Student: The target is a tail terminator from an unclassified Caudoviricetes phage, or possibly one domain of it: MVVVKDETPYANIELVLMEFLKTFGETDTVVPPDGVKGIQINRMAGEPDDGLTDYPRVRVLVYDDDYVEAQRTAEKIRQRIYTLDNGGHIVMPPEADVDLAGKTVLFDTARGDVPPENEAYPNPERVQVSGYYAFSLRRPN

The starting binder is a nanobody: DVQLVESGGGLVQPGGSLRLSCAASESSFSLRAMAWYRQGPGEQRELVAVITSLGNTYYADSVKGRFTISRDNAKNMVYLLMSNLRPEDTAVYYCNRGRNAPWGQGTQVTVSS

In silico complex, binder last:
């Protein structure tokens, strides 16, 4: 007889961070509309999971028409993400995605890989500042 | 993966009004900036109006003072109230969260005398 282990999906880190960072600007996984000061959040390759812990790497891109403001926002985001390190958590609202609604997402670690940096962006009227973060977290409960 | 359905288009006389609606199916709608775009015959899509998650709005110069964008997060709806319509406003109107997100079918607005 085969015993099926926990099939609860790992948290969708993009949706979790969209909720967590929404106070800094318009969050999405795509480039914001022209003129919008927005925050683009994309899951990238990370470490393989071990069946208990997920290890996502996430790119966070800040869009603004002013470099100083973009860098300021990126630094605030970095500090807010660091509050998740060493046992931080996010309680997802009841209207969240079905796999997250009302659940707590508990982080083991949250670390920056590279400090925020200005990236070349094809549109000269728009500034893009990137940050990269690595997380470890358990299934939501 | 967000499915967007535009509606409310039609034939209207110059000076008339229409209200376009955009229904979104995703529960994360309230976090996202939303925009209306339009595309006339043989033209590229152009941005018409933007509404942020907090309700701040931005308009293309060609529609300022005539169009009003609004949203109802409880119903996952975005609206575009178009007033004092001109023949130049004739286009297919689309709502979207950004140019590189999937597009809906759009809704045709035709302004003719």

Where do they meet?

Tutor: The site takes in the target's helical residues Leu15, Met18, Glu19 and Lys22, a strand from Glu26 to Asp28, the loop from Thr29 to Val36, and Asp97 in another loop. Numbering runs sequentially along each chain, without an antibody scheme. Every structure and outcome here is a computed prediction, and none comes from an assay. Each round tests a swap on the template, meaning the best design so far.

Student: Does R32L, in CDR1, reduce the binder's affinity for the target?

Tutor: Yes, predicted affinity falls sharply. The binder's Arg32 lies against the target's Met18 and Asp28, forming a salt bridge with the aspartate. Leucine has no charge to offer, and the variant has no reliable pose. The lost pairing may be responsible, but there are no trustworthy new contacts to examine.

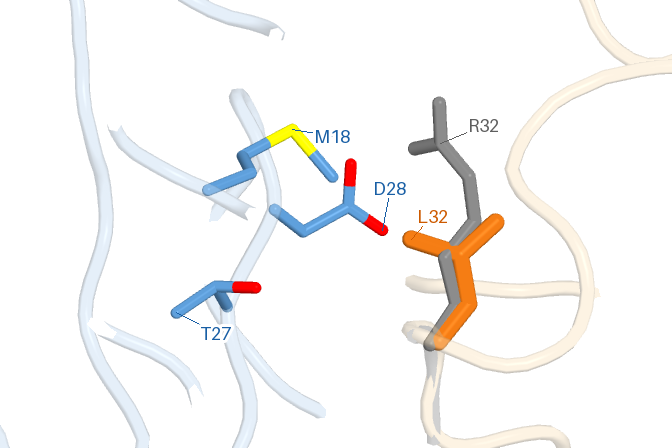
R32L overlaid on the template's pose near the target's Met18, Thr27 and Asp28, with the old side chain gray, the new one orange and target residues blue. Only one of the repeated predictions is pictured each time, with dashes for its possible hydrogen bonds; the text goes by what most predictions agree on, which may be fewer bonds.

Student: Does R97L, in CDR3, make the association less stable?

Tutor: Yes, the modelled association becomes much less stable. The binder's Arg97 also forms a salt bridge with the target's Asp28, while resting against Val30. Leucine could in principle suit the valine, but it cannot pair with the acid, and no convincing arrangement emerges.

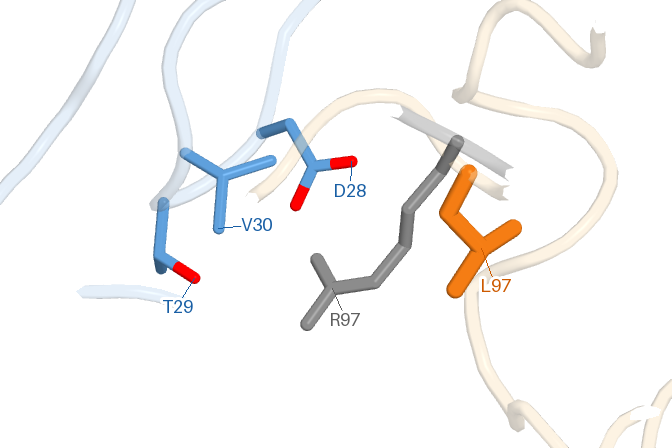
R97L placed on the template's pose beside the target's Asp28, Thr29 and Val30.

Student: Is binding impaired by S28Y, in CDR1?

Tutor: Yes, predicted binding is badly impaired. The binder's Ser28 only grazes the target's Leu15, yet with tyrosine there the complex has no dependable pose. Perhaps the ring needs more room than is available, or the loop relies on serine for its shape.

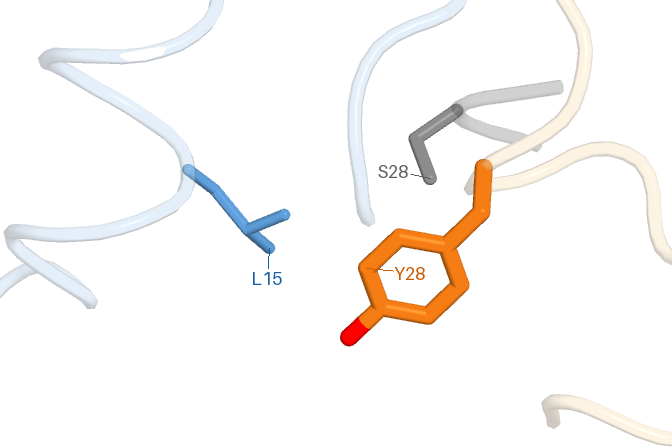
S28Y superimposed on the template's pose near the target's Leu15.

Student: Does R97V give the target a stronger partner than the template?

Tutor: No, a far weaker one is predicted. Valine is short, branched and neutral, with neither arginine's reach nor its attraction to the target's Asp28. As with leucine, the binder's placement becomes uncertain, which suggests that a greasy side chain is not enough here.

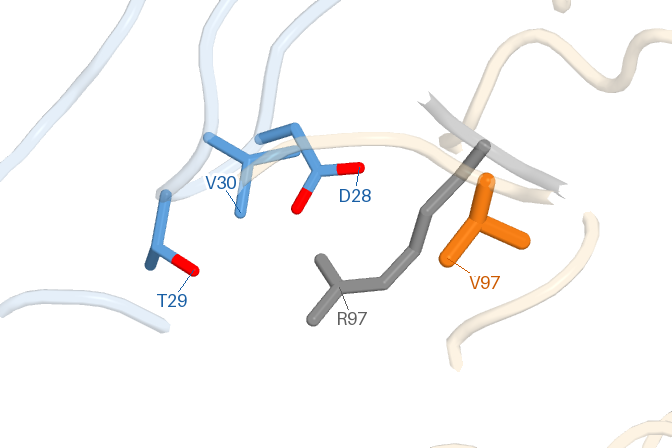
R97V overlaid on the template's pose with the target's Asp28, Thr29 and Val30.

Student: Does R32K lower affinity?

Tutor: Yes, computed affinity decreases. Lysine keeps the positive charge, but no clear pose replaces Arg32's contacts with the target's Met18 and Asp28. Arginine's flat guanidinium group can both lie against a neighbor and donate several hydrogen bonds, so shape may matter as well as charge in this template.

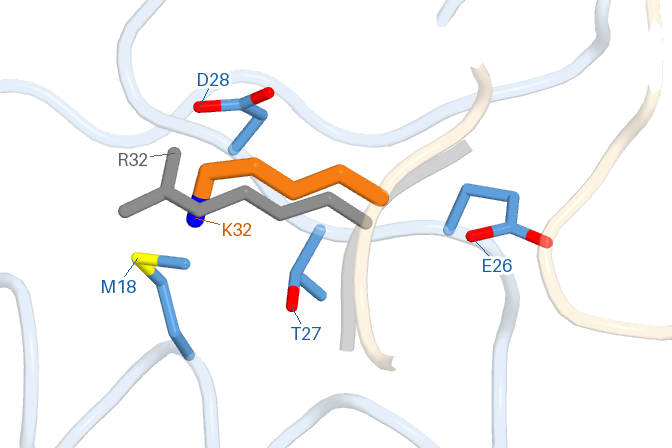
R32K with the target's Met18, Glu26, Thr27 and Asp28.

Student: Does L54Q, in CDR2, destabilize the complex?

Tutor: No, the complex is predicted to become more stable, and L54Q enters the template. The binder's Leu54 just brushes the target's Glu26, and Gln54 does the same. A polar amide may be more comfortable than leucine beside an acid at the edge of the site, but the contacts themselves don't explain the gain.

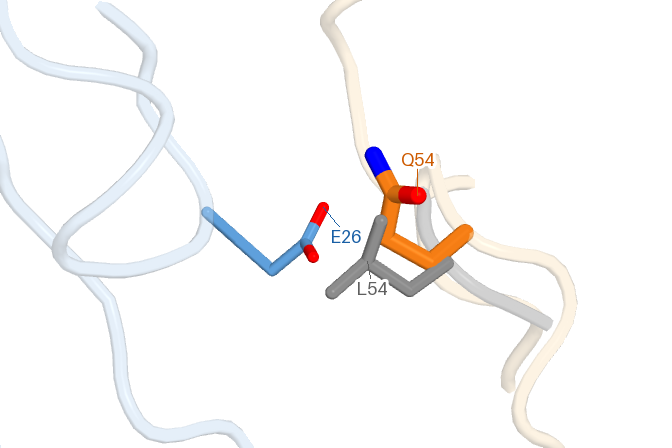
L54Q next to the target's Glu26.

Student: Does binding suffer with L31R, in CDR1?

Tutor: Yes, it suffers in the prediction. The binder's Leu31 nestles against Met18, Glu19 and Lys22 on the target's helix. Arginine gains a salt bridge with Glu19 but gives up that packing, and the binder's Ser27 loses its hydrogen bond to the target's Asp97. The new charge pair apparently doesn't repay those losses.

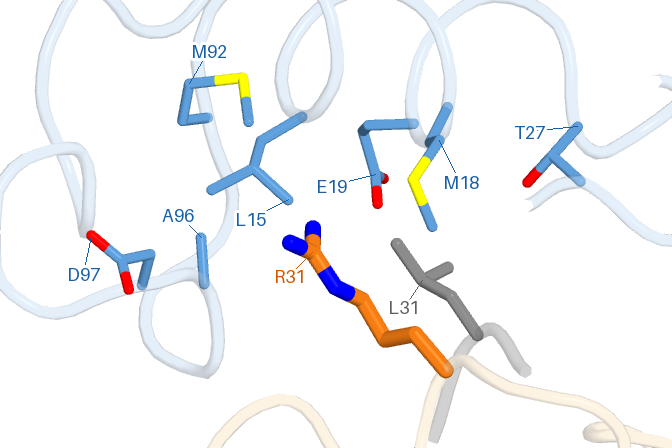
L31R among target residues including Leu15, Met18, Glu19 and Asp97.

Student: Does G98S, in CDR3, make the nanobody a stronger partner?

Tutor: Yes, a stronger one is expected, and the swap is carried forward. The binder's Gly98 hardly meets the target's Val30 and Val31, whereas serine sits against both and hydrogen-bonds to Val31's backbone.

There is a trade: the binder's Asn100 loses its own bond to that backbone and its packing on Val30, and the binder's Arg97 loses a hydrogen bond to the target's Thr29. Serine seems to take over the job of holding this loop, perhaps with a closer fit.

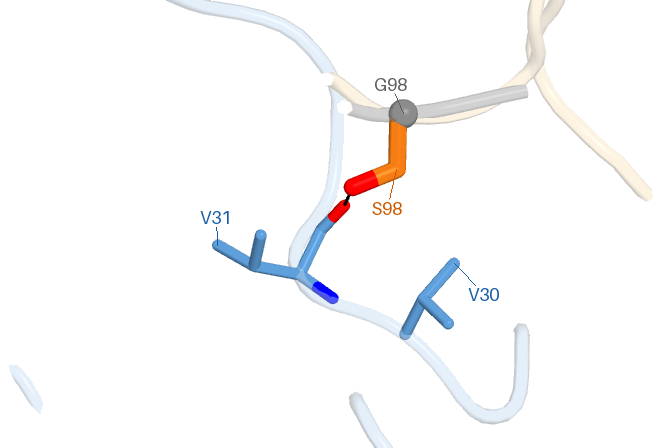
G98S alongside the target's Val30 and Val31.

Student: With L54Q/G98S in place, does R97Y reduce affinity?

Tutor: Yes, modelled affinity drops steeply. Tyrosine is large and can donate a hydrogen bond, but it cannot reproduce arginine's salt bridge with the target's Asp28. The variant finds no credible pose, so bulk and a polar tip appear to be poor substitutes.

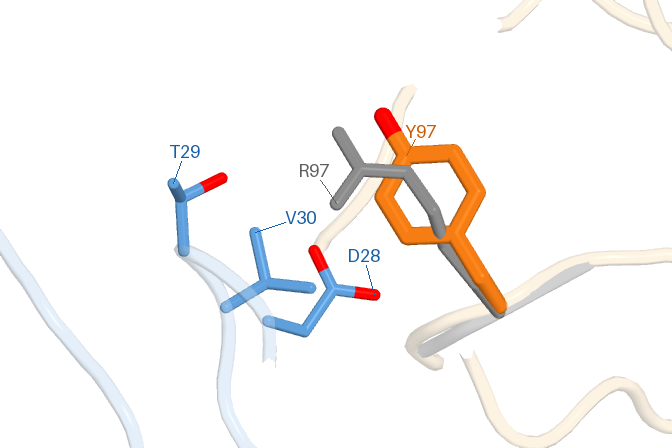
R97Y laid onto the template's pose near the target's Asp28, Thr29 and Val30.

Student: Does R32L make the association less stable on this template?

Tutor: Yes, predicted stability declines, though less drastically than in the first round. This time there is a pose to inspect. The binder's Leu32 still leans on the target's Asp28, but the salt bridge and the packing against Met18 are gone, which plausibly accounts for the cost.

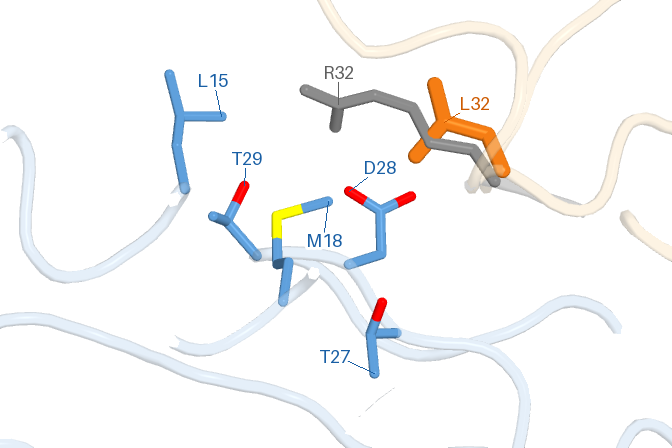
R32L with target residues including Met18, Thr27 and Asp28.

Student: Is binding impaired by V50F, in CDR2?

Tutor: Yes, severely, according to the prediction. The binder's Val50 makes a compact nonpolar contact with the target's Pro33. Aromatic rings often stack well on proline, but phenylalanine leaves the pose unresolved. A likely reading is that this space fits valine and cannot take the larger ring.

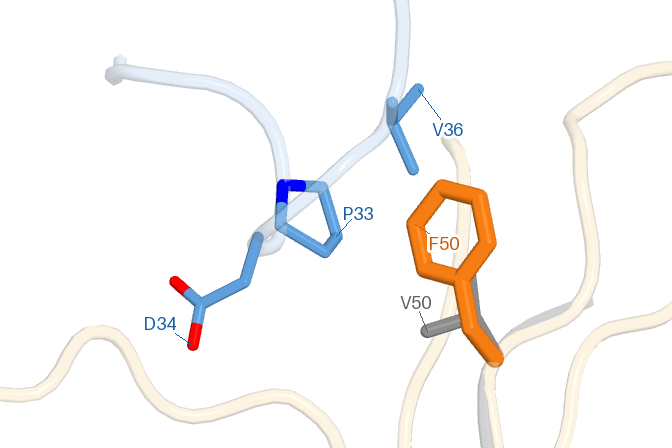
V50F set on the template's pose beside the target's Pro33, Asp34 and Val36.

Student: Does R97S give the target a stronger partner?

Tutor: No, the computed partner is much weaker, with no well-defined placement. Serine is polar, but probably too short to replace arginine's contacts with the target's Asp28 and Val30. Aliphatic, aromatic and small polar replacements all fare poorly, and what they have in common is the loss of a long, positively charged side chain.

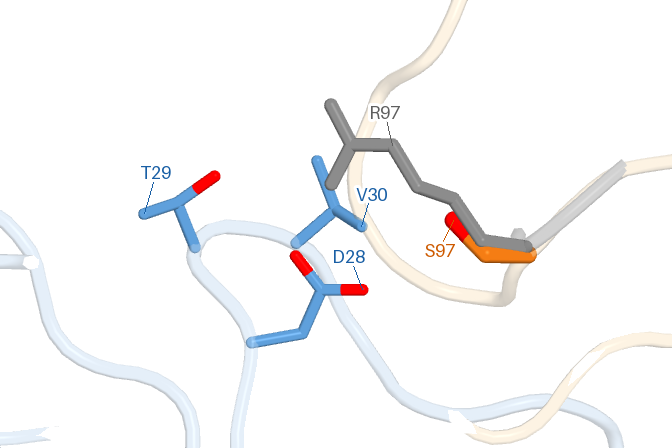
R97S overlaid on the template's pose by the target's Asp28, Thr29 and Val30.

Student: Does Y58K, in CDR2, cost any affinity?

Tutor: No, predicted affinity increases, so Y58K joins the template. The binder's Tyr58 has no consistent contact with the target, and Lys58 only skims the target's Gly35. Extra positive charge may suit a loop that carries Asp34, but lysine shows no salt bridge, so that explanation is tentative.

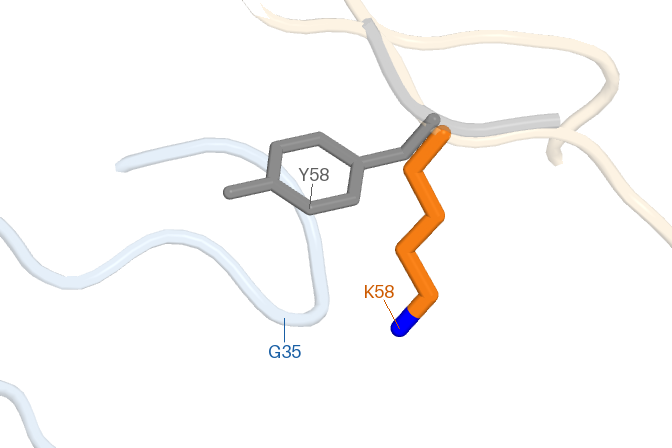
Y58K near the target's Gly35.

Student: Now that the template carries L54Q/Y58K/G98S, does R32L destabilize the association?

Tutor: No, modelled stability is about the same, and the template keeps arginine. Leucine again touches the target's Asp28 without the salt bridge or the Met18 contact. Elsewhere, the binder's Lys58 settles against the target's Gly35, while the binder's Arg99 loses its salt bridge with the target's Asp34.

The same swap thus goes from very costly to costly to neutral across three templates. The accumulated changes may make the interface less dependent on Arg32, although the contacts don't show how.

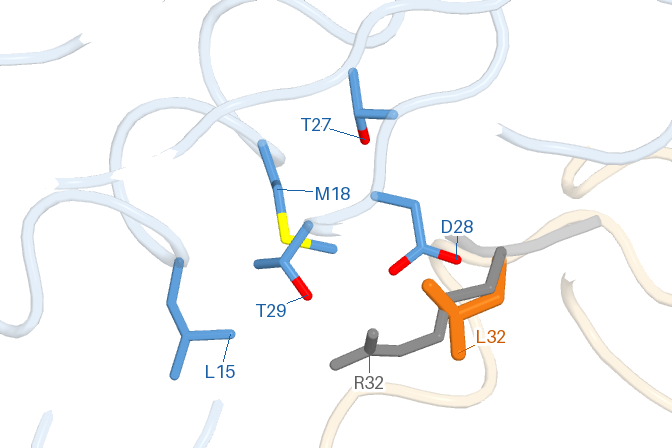
R32L beside target residues including Leu15, Met18 and Asp28.

Student: Is binding impaired by N100D, in CDR3?

Tutor: No, predicted binding is preserved, but with no clear gain the swap is not kept. The binder's Asn100 rests on the target's Val31, and the similarly shaped aspartate does too. With Ser98 now supplying the backbone hydrogen bond, the amide seems dispensable.

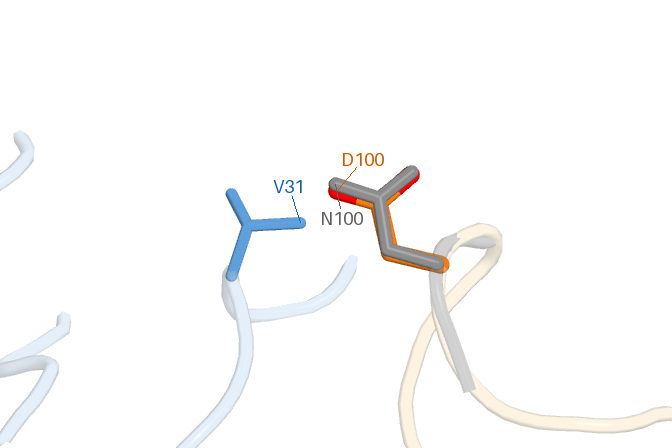
N100D against the target's Val31.

Student: Does S28T make a stronger partner than the template?

Tutor: No, it is predicted to make a far weaker one. The binder's Ser28 lightly touches the target's Leu15, and threonine adds only a faint contact with Met18. The binder's Ala33 even gains a backbone hydrogen bond to the target's Glu26, so the contacts don't account for the drop. Since tyrosine also does badly, this position may tolerate little beyond serine's size.

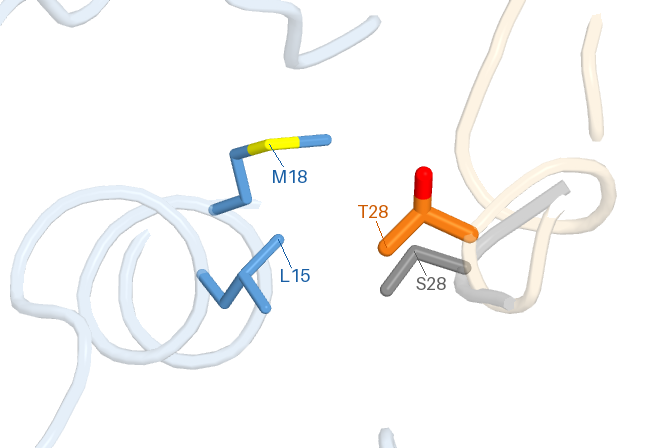
S28T near the target's Leu15 and Met18.

Student: Which design comes out best overall?

Tutor: The one carrying L54Q/Y58K/G98S: DVQLVESGGGLVQPGGSLRLSCAASESSFSLRAMAWYRQGPGEQRELVAVITSQGNTKYADSVKGRFTISRDNAKNMVYLLMSNLRPEDTAVYYCNRSRNAPWGQGTQVTVSS

Its predicted binding is far better than the starting nanobody's, and its interface is modelled with confidence.

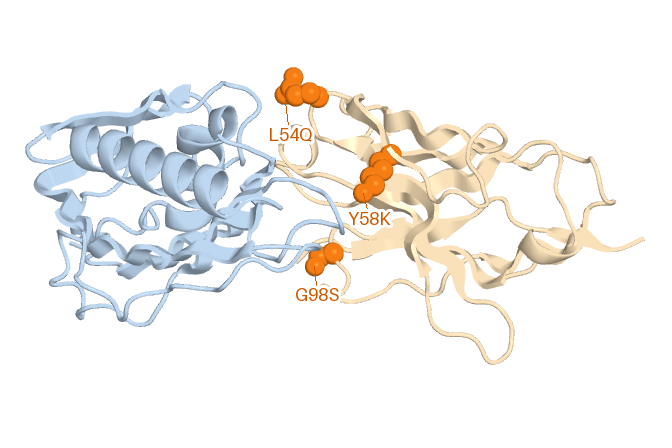
The whole final complex, with the target pale blue, the binder pale orange and the side chains changed by L54Q/Y58K/G98S as orange spheres.

Student: What does this target want from a binder?

Tutor: The predictions favor positive charge facing its acidic residues, with compact packing alongside. Above all they favor the binder's Arg97, paired with the target's Asp28 and lying against Val30. Arg32 shares that aspartate, though it matters less in the final template. The binder's Leu31 suits the target's helix at Met18 and Lys22, Val50 fits Pro33, and a small hydrogen-bonding serine at binder position 98 suits the backbone of the target's Val31.

Other modelled contacts go untested by swaps: the binder's Thr52 and Ser53 meet the target's Glu26, Ser27 bonds to Asp97, Ala33 and Ala35 touch Pro33, and Leu47 and Arg99 engage Asp34. At the binder's rim, the predictions prefer polar Gln54 and positive Lys58, and accept either asparagine or aspartate at 100.

They argue against neutral replacements for the binder's Arg97, against enlarging its Ser28 or Val50, and against trading Leu31's packing for a salt bridge.